# Antibody Fv substitutions against a Bacteroidota YdhG-like protein

The target was a YdhG-like domain-containing protein from Bacteroidota.

Target (residues unprefixed): MSEAAVTAYFAQLDHPLKDAAEQLRDFILSANPLISEQIKWNSPAFYFTGEVKNADPKAYKGDLVVFHLRRKDEVLLIFPNGAQINDPTGLLGGKFTDTRKSISFTSLEQVIANEEALSTVMNLLVEWVEADN

Starting Fv (heavy H: and light L:, each numbered sequentially): VH: EVQLVESGGGLVQPGGSLRLSCEASEITISKYLMNWVRQAPGKGLEWVSIIFLDGRTNYADSVKGRFTISRDNSKNTMYLQMNSLRAEDTAVYYCARLRGGKELDFWGQGTLVTVSS VL: QSVLTQPPSVSAAPGQKVTISCSGSSSNGRRIYISWYQQLPGTAPKLLIYDNNKRASGIPDRFSGSKSGTSATLGITGLQTGDEADYYCGTWRYRRKDVVFGGGTKLTVL

Structure prediction before any mutation:
């Protein structure tokens, strides 16, 4: 269901940065074996596959990152709990009043250049979810 | 100290069945991606199977349809049910834990399966 | 059928340095995180290096790992006779949901 739904989403995607978005999908899934994919909020979303204990559903603790593809000039990644980790890479940004963070990618080249940094962010989020269990 | 102890190996005829066990201590196996890896005599390492945290499973093509990985969380034990065994399944079978750095960071000592007529 | 290619053997004298390569068969933009394993004769494999270049706990710093493109390298300096073993590279593949190993490299210390 979830992998097939995400694959179908990308097959139908009409976006100037489709190649960058597909590369981000690969990088996120490669970062940690505990990450899987689904369609959530009508977008590709990536979640922690282990048990999430004592979690407020409104905190979206197991939701690691979600694509936001409404603007044609970027692939925006939203991290519902990005503020909960100490990010040494400097990639996480955005102007939020809650726990969210974001990363904006505007080219495939930028995505490729930040593969290791994105992997670091994804692994810190998984560690954060695991530690609070 | 974390320990993984495999058992259940032995001599079996082609077409036979065998069930391997991997009992863990100091870790709760349902929290980790547990794997079976095998090594035929004088050969390299071959990944066999994985069980995911949510109970999904995957297998090497060479064993798919014949082998079944499972776990019993109340016994902290992982299993490998091996059916329709062939001579090429002869190997030492290891259980091993896969971690988030994508490494098999802890291995049992292995149990030998010999498939011979 | 190994996606990771290693030389079948390498050798060097005690005190010298040796490197063991691990090359992927697919070179396009896949992300590969290589781990290295030592298997002493008659024993289970032991993790040496993970995440391309991080040493596992208790592994001396004369073992090192690096990666450039699709090729990874295990370096061993100050060779000792106790380093004589088989060495495997391995990686987890997200699309296949499996682990794959190289064919292994026998290190002989002469």
């Amino acid at each position: 269901m979830s992998e097939a739904a995400v694959t179908a989403y990308f097959a139908q995607l009409d976006h100037p940065l489709k190649d960058a978005a597909e590369q981000l999908r690969d990088f996120i899934l490669s970062a940690n074996p505990l990450i899987s994919e689904q369609i959530k909020w009508n977008s590709p979303a990536f979640y922690f596959t282990g048990e999430v204990k004592n979690a407020d559903p409104k905190a979206y603790k197991g939701d690691l990152v979600v694509f936001h593809l409404r603007r044609k000039d970027e692939v925006l990644l939203i991290f519902p709990n990005g503020a909960q980790i100490n990010d040494p890479t400097g990639l996480l940004g955005g102007k939020f009043t809650d726990t969210r963070k974001s990363i904006s990618f505007t080219s495939l080249e930028q995505v490729i250049a930040n593969e290791e940094a994105l992997s670091t962010v994804m692994n810190l989020l998984v560690e954060w979810v695991e530690a609070d269990n | 100290e974390v320990q993984l102890v495999e058992s259940g190996g032995g001599l079996v005829q082609p077409g036979g069945s065998l069930r391997l066990s991997c009992e863990a201590s100091e870790i709760t196996i349902s929290k980790y991606l547990m794997n079976w890896v095998r090594q035929a005599p004088g050969k390299g390492l071959e990944w066999v199977s994985i069980i995911f945290l949510d109970g999904r499973t995957n297998y090497a093509d060479s064993v798919k349809g014949r082998f079944t990985i499972s776990r019993d969380n109340s016994k902290n034990t992982m299993y490998l049910q091996m059916n329709s065994l062939r001579a090429e399944d002869t190997a030492v079978y290891y259980c091993a834990r896969l971690r988030g750095g994508k490494e098999l960071d802890f291995w049992g000592q292995g149990t030998l399966v010999t498939v011979s007529s | 059928q190994s996606v990771l290619t290693q030389p079948p053997s390498v050798s060097a004298a005690p005190g010298q340095k040796v490197t063991i390569s691990c090359s992927g068969s697919s070179s396009n933009g896949r992300r590969i995180y290589i781990s290295w394993y030592q298997q002493l004769p008659g024993t289970a494999p032991k993790l040496l290096i993970y995440d391309n270049n991080k040493r596992a706990s208790g592994i001396p710093d004369r073992f090192s790992g690096s990666k450039s493109g699709t090729s990874a390298t295990l370096g061993i300096t100050g060779l000792q006779t106790g380093d004589e073993a088989d060495y495997y590279c391995g990686t987890w593949r997200y699309r296949r949901k499996d682990v794959v190993f190289g064919g292994g490299t026998k290190l002989t210390v002469l």

Nothing was measured; every structure and binding effect was a model's prediction.

## 1. H:Leu33Met/L:Arg95Ser

The predicted effect of H:Leu33Met/L:Arg95Ser on binding was severely detrimental. In the starting baseline, H:Leu33 rested against Pro33 and Leu34, while L:Arg95 formed a salt bridge with Asp26. The mutant could not be placed reliably. Losing that charge pair was a plausible cause, although neither substitution was isolated.

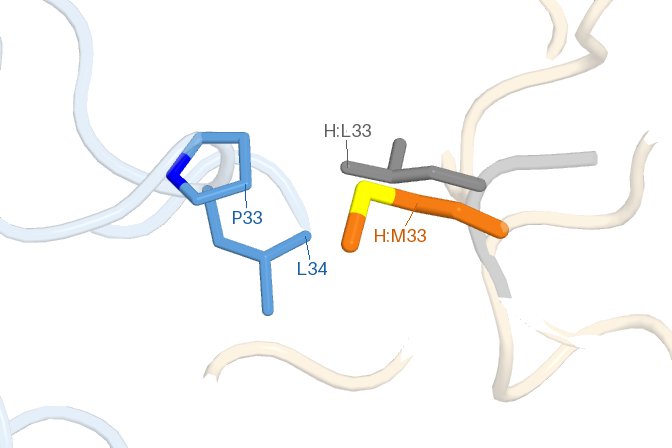
H:Leu33Met, with the old side chain gray, the new one orange, and target Pro33 and Leu34 blue. In every panel, a dashed line is a polar contact in that particular model; the text counts only contacts that most of the models share.

## 2. H:Arg99Gly/L:Gly29Met

H:Arg99Gly/L:Gly29Met rendered the Fv a weaker predicted binder than the baseline. Both residues at H:99 only grazed Pro33, and L:Met29 found no stable partner where glycine had brushed Gln23. Despite small gains elsewhere, the L:Arg31 salt bridge to Glu115 disappeared, suggesting an indirect effect through loop geometry.

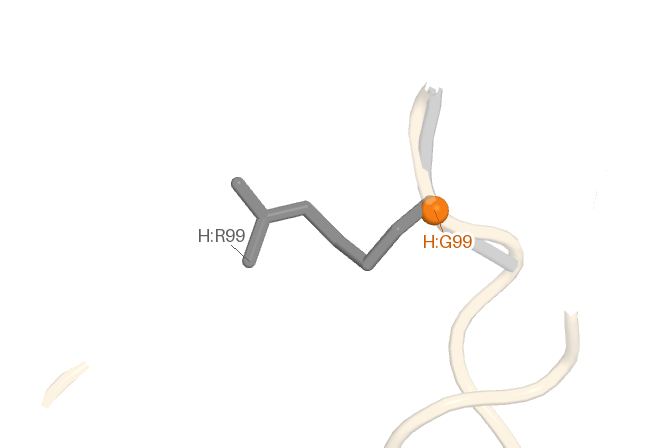
H:Arg99Gly, with no target residue near enough to draw.

## 3. H:Lys102Gln/L:Tyr94Gly

The mutant bearing H:Lys102Gln/L:Tyr94Gly was predicted to stick about as well as the baseline, and was not kept. Glutamine stayed against Pro33 and hydrogen-bonded to the backbone of Ser30 instead of Ala31. Glycine surrendered tyrosine's Asp26 hydrogen bond and most of its packing over Asp26, Leu29 and Ser30. Neighbours may have compensated: L:Trp92 bonded to the Leu29 backbone, and L:Arg95 settled against Arg25 and Asp26.

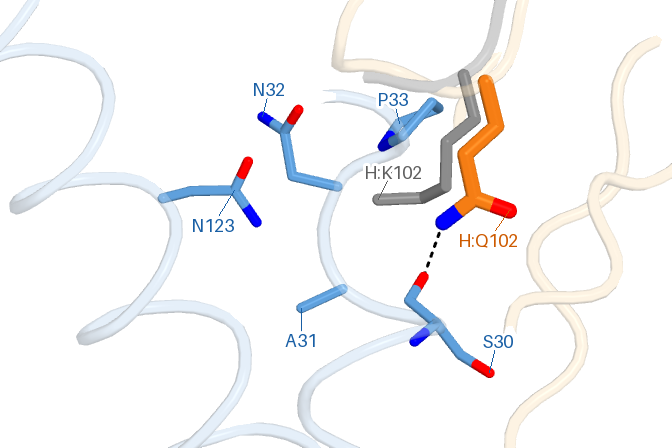
H:Lys102Gln beside target Ser30, Ala31 and Pro33.

## 4. H:Leu33Met/H:Lys102Pro

Introducing H:Leu33Met/H:Lys102Pro brought a steep decline in predicted binding. Both original residues had touched Pro33, and no trustworthy arrangement emerged without them. Proline could not supply lysine's hydrogen bond to the Ala31 backbone, and may also have distorted CDR-H3.

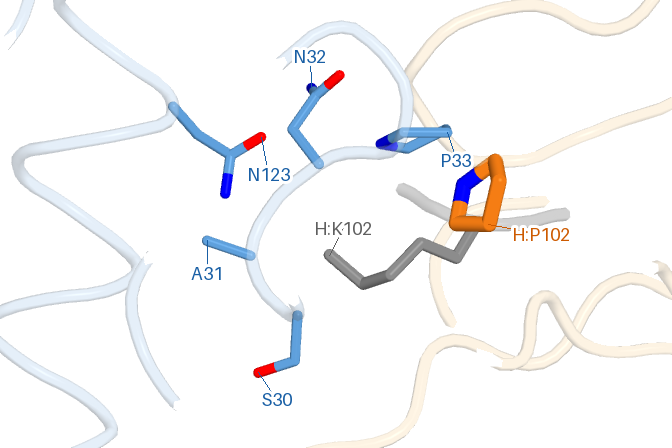
H:Lys102Pro beside target Ser30, Ala31 and Pro33.

## 5. H:Leu33Trp/H:Leu98Tyr

With H:Leu33Trp/H:Leu98Tyr engineered in, the target was expected to find the Fv a far looser partner. The two leucines had converged on Pro33, with H:Leu33 also covering Leu34. Two bulky aromatics probably overcrowded this patch, though there was no dependable complex to inspect.

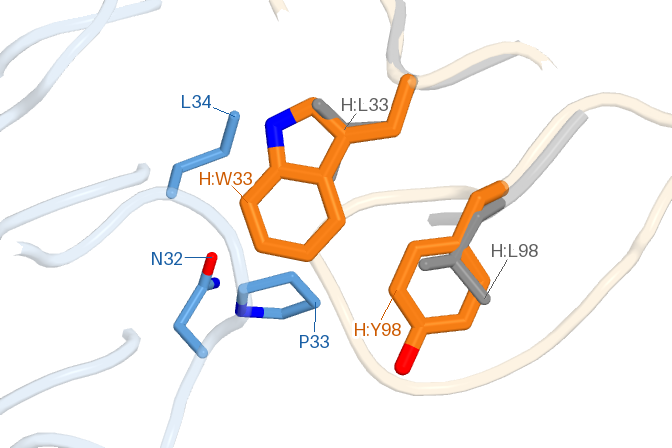
H:Leu33Trp/H:Leu98Tyr laid onto the baseline's pose, with target Asn32, Pro33 and Leu34.

## 6. H:Phe52Tyr/L:Tyr94Asp

The computed effect of H:Phe52Tyr/L:Tyr94Asp on binding was strongly unfavorable. H:Phe52 had merely skimmed Pro33, whereas L:Tyr94 had covered Asp26, Leu29 and Ser30. The mutant's placement was uncertain. Since glycine had been tolerated at L:94 in mutant 3, repulsion between aspartate and Asp26 seemed a likelier cause than loss of the ring alone.

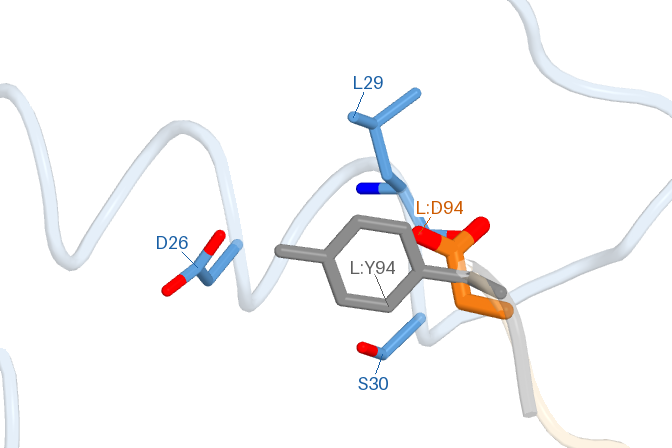
L:Tyr94Asp with target Asp26, Leu29 and Ser30.

## 7. H:Leu53Pro/L:Arg31Ala

H:Leu53Pro/L:Arg31Ala made the Fv a more potent predicted binder, and this mutant became the baseline. Proline kept leucine's contact with Leu34 but released Gly50. Alanine exchanged the Glu115 salt bridge for packing against Phe27. A stiffer CDR-H2 or the new nonpolar contact could have helped, and an exposed salt bridge often contributes little because water competes for both charges.

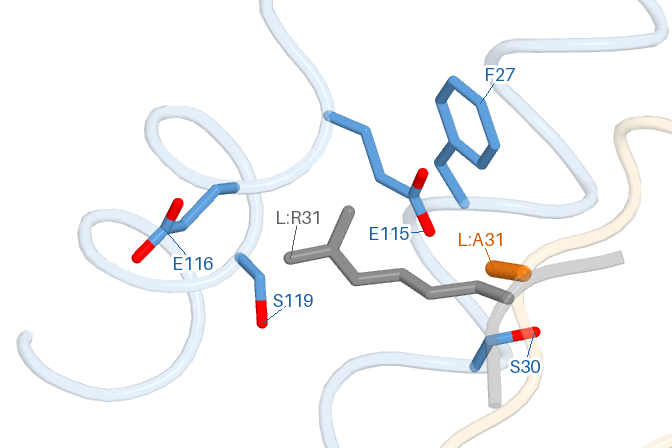
L:Arg31Ala with target Phe27, Ser30 and Glu115.

## 8. L:Gly29Trp

The Fv bearing L:Gly29Trp was modelled to stick better than the baseline, and replaced it. Glycine had lightly touched Gln23 and Phe27, yet tryptophan made no lasting target contact. Instead, L:Asn28 gained a hydrogen bond to Asp26, L:Arg30 met Phe27, and H:Lys102 reached the Ser30 backbone. Replacing a flexible glycine may have organized CDR-L1.

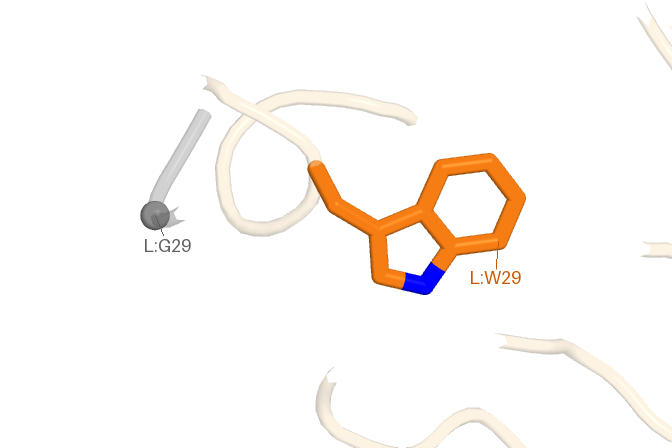
L:Gly29Trp, with the old binder laid onto the new pose and no target residue near enough to draw.

## 9. L:Tyr94Arg

Introducing L:Tyr94Arg gave a large drop in computed binding. Tyrosine had hydrogen-bonded to Asp26 while lying across Leu29 and Ser30; arginine yielded no credible complex. Its charge should have suited Asp26, so its shape, or repulsion from neighbouring L:Arg95, may have been the obstacle.

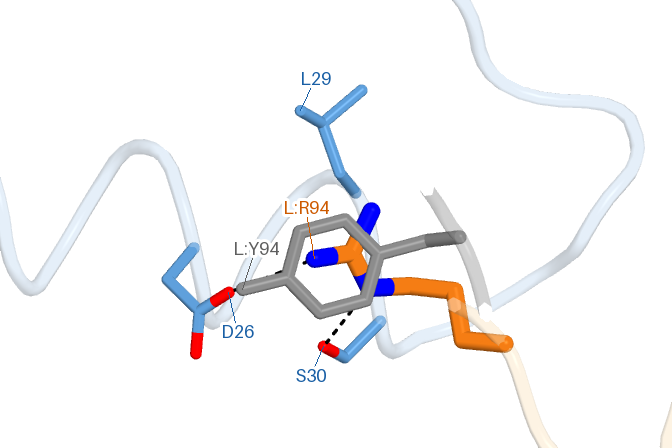
L:Tyr94Arg with target Asp26, Leu29 and Ser30.

## 10. L:Tyr94Ser/L:Arg95Tyr

With L:Tyr94Ser/L:Arg95Tyr built in, the target faced a much looser predicted partner. No reliable binding mode emerged. Serine was presumably too short to reproduce tyrosine's contacts, while the new tyrosine lacked the charge that had bridged L:Arg95 to Glu3 and Asp26. Both CDR-L3 links to Asp26 were thus altered together.

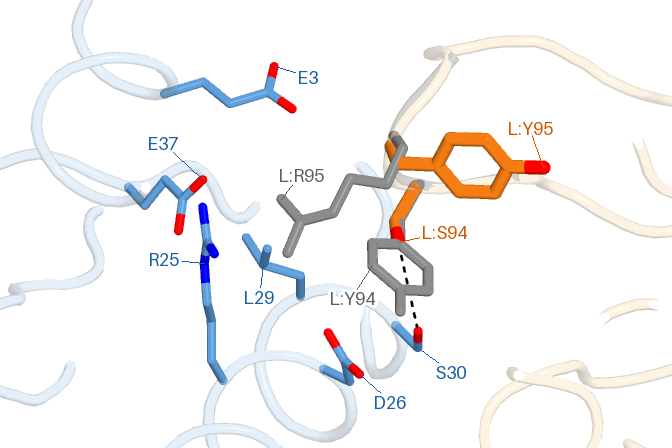
L:Tyr94Ser/L:Arg95Tyr with target Glu3, Arg25, Asp26, Leu29 and Ser30.

## 11. H:Lys102Gln

The effect of H:Lys102Gln alone on predicted binding was detrimental. Lysine had bonded to the backbones of Ser30 and Ala31 and packed against both residues and Pro33. Glutamine retained only the Ser30 bond and Pro33 contact. The longer, charged side chain apparently suited this helix end better, a preference perhaps masked by the different context of mutant 3.

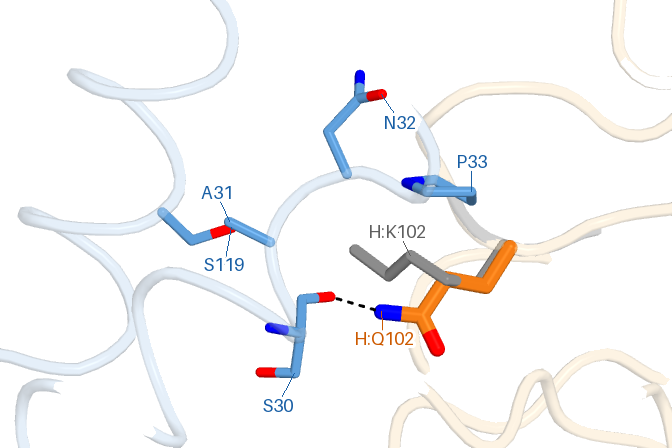
H:Lys102Gln with target Ser30, Ala31 and Pro33.

## 12. H:Leu33Met/H:Gly101Thr

H:Leu33Met/H:Gly101Thr rendered the Fv a stronger binder in the model, and both substitutions joined the baseline. Methionine covered Pro33 and Leu34 as leucine had, and threonine, like glycine, made no persistent contact. H:Arg56 gained a hydrogen bond to Thr49, but neither substitution could be credited separately. Methionine's acceptance here suggested that mutants 1 and 4 had suffered from their other substitutions or their earlier background.

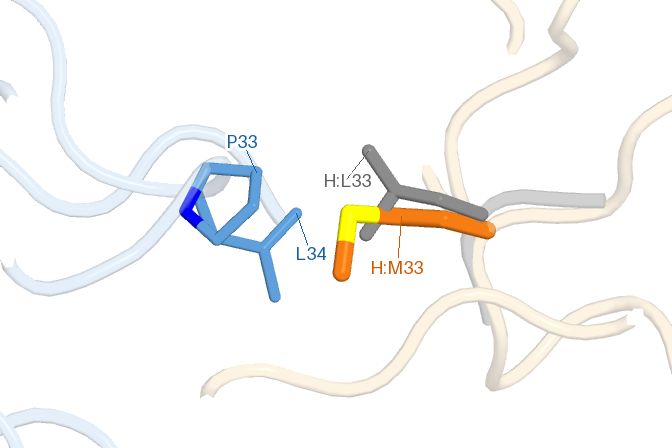
H:Leu33Met with target Pro33 and Leu34.

## 13. L:Tyr33Arg/L:Tyr94Gly

The mutant carrying L:Tyr33Arg/L:Tyr94Gly was predicted to hold the target far less well than the baseline. L:Tyr33 had lain against Ser30 and Glu115, hydrogen-bonding to the latter; arginine offered only a Glu115 salt bridge. L:Gly94 lost Asp26 and scarcely reached Leu29 and Ser30. The links from H:Lys102 to Ala31 and L:Arg95 to Glu3 also broke. New backbone hydrogen bonds to Asn32 and Ile35 apparently could not offset removing both rings around Ser30.

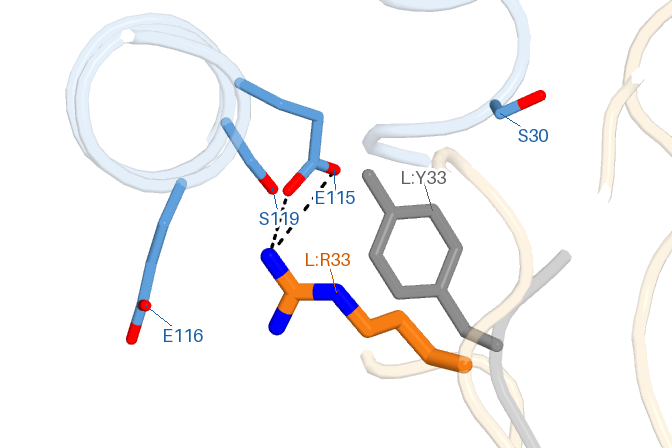
L:Tyr33Arg with target Ser30, Glu115 and Ser119.

## 14. H:Pro53Leu/L:Asn28Leu

Introducing H:Pro53Leu/L:Asn28Leu produced a sharp fall in expected binding. The restored H:Leu53 touched Gly50 as well as Leu34, and neither residue at L:28 engaged the target steadily in this background. The losses lay elsewhere: H:Arg56 released Thr49, L:Tyr33 stopped packing against Glu115, and L:Arg95 lost Glu3. Proline may have helped position CDR-H2 for the Thr49 bond.

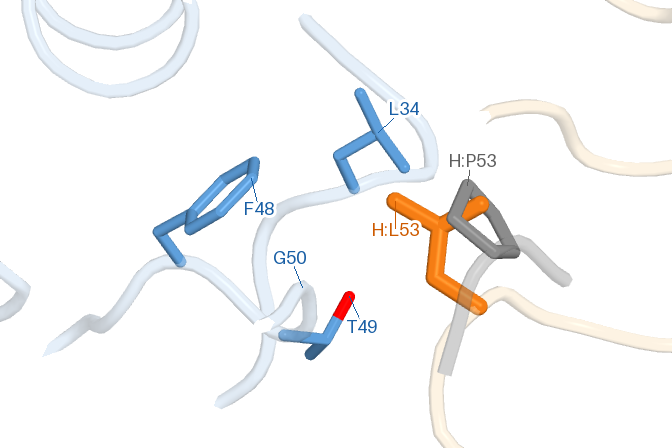
H:Pro53Leu with target Leu34, Phe48, Thr49 and Gly50.

## 15. H:Pro53Leu/H:Lys102Gly

Once H:Pro53Leu/H:Lys102Gly was engineered in, the Fv became a far looser partner by prediction. Leucine again reached Gly50, and the Thr49 bond again vanished. Glycine forfeited both of lysine's hydrogen bonds and only brushed Pro33. New bonds from H:Gly100 to Asn32 and L:Tyr33 to Ser119 seemed poor compensation.

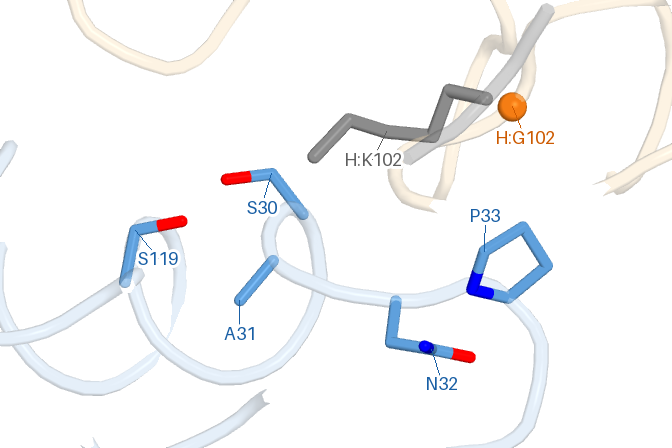
H:Lys102Gly with target Ser30, Ala31 and Pro33.

## 16. H:Pro53Leu/L:Tyr33Arg

The modelled effect of H:Pro53Leu/L:Tyr33Arg on binding was unfavorable. Leucine preserved the Leu34 contact, while arginine traded tyrosine's packing and hydrogen bond for a Glu115 salt bridge. H:Lys102 lost its hold on Ala31. The Thr49 bond disappeared, as in every reversion to H:Leu53, supporting a structural role for proline.

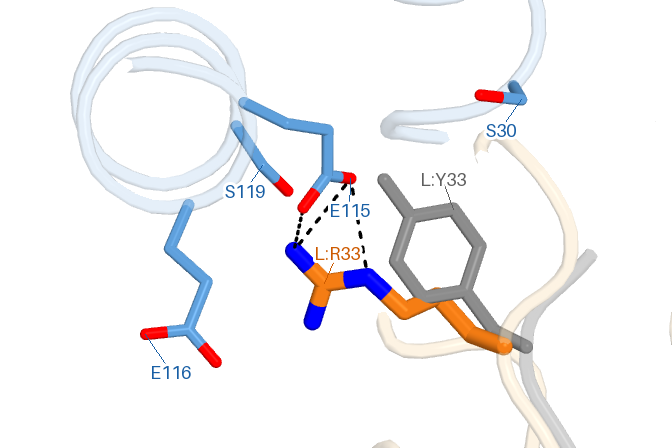
L:Tyr33Arg beside target Ser30, Glu115, Glu116 and Ser119.

## The final design and what the target favored

Mutant 12 was the overall best, with a confidently modelled interface and far better predicted binding than the start. It carried H:Leu33Met/H:Leu53Pro/H:Gly101Thr/L:Gly29Trp/L:Arg31Ala.

Final Fv: VH: EVQLVESGGGLVQPGGSLRLSCEASEITISKYMMNWVRQAPGKGLEWVSIIFPDGRTNYADSVKGRFTISRDNSKNTMYLQMNSLRAEDTAVYYCARLRGTKELDFWGQGTLVTVSS VL: QSVLTQPPSVSAAPGQKVTISCSGSSSNWRAIYISWYQQLPGTAPKLLIYDNNKRASGIPDRFSGSKSGTSATLGITGLQTGDEADYYCGTWRYRRKDVVFGGGTKLTVL

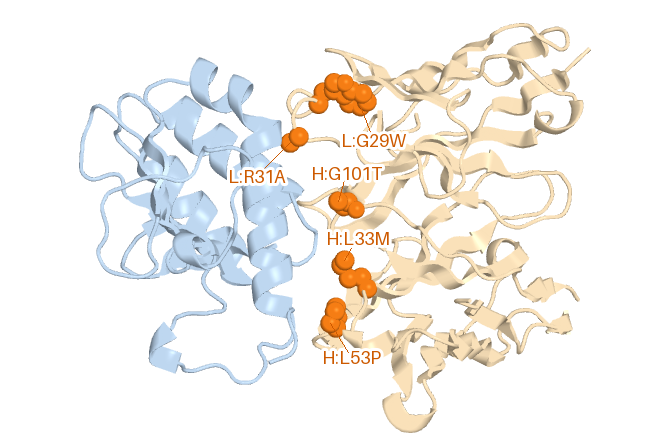
The final complex, with the target pale blue, the binder pale orange, and side chains differing from the start as orange spheres.

On the heavy chain, the predictions favored moderately sized nonpolar residues around target Pro33 and Leu34: methionine or leucine at H:33, leucine at H:98 and proline at H:53. They preferred lysine at H:102 for the Ser30 and Ala31 backbone, with H:Arg56 free to reach Thr49.

On the light chain, they favored tyrosines at L:33 and L:94, flanking Ser30 and bonding to Glu115 and Asp26 respectively, and arginine at L:95 among Glu3, Asp26 and Glu37. Alanine at L:31 fitted against Phe27, while tryptophan at L:29 appeared to help indirectly.

The predictions argued against paired aromatics at H:33 and H:98, shorter residues at H:102, either charge at L:94, removing the charge at L:95, and swapping L:Tyr33 for arginine. Most of these warnings came from double mutants; only L:Tyr94Arg and H:Lys102Gln were predicted to be harmful on their own.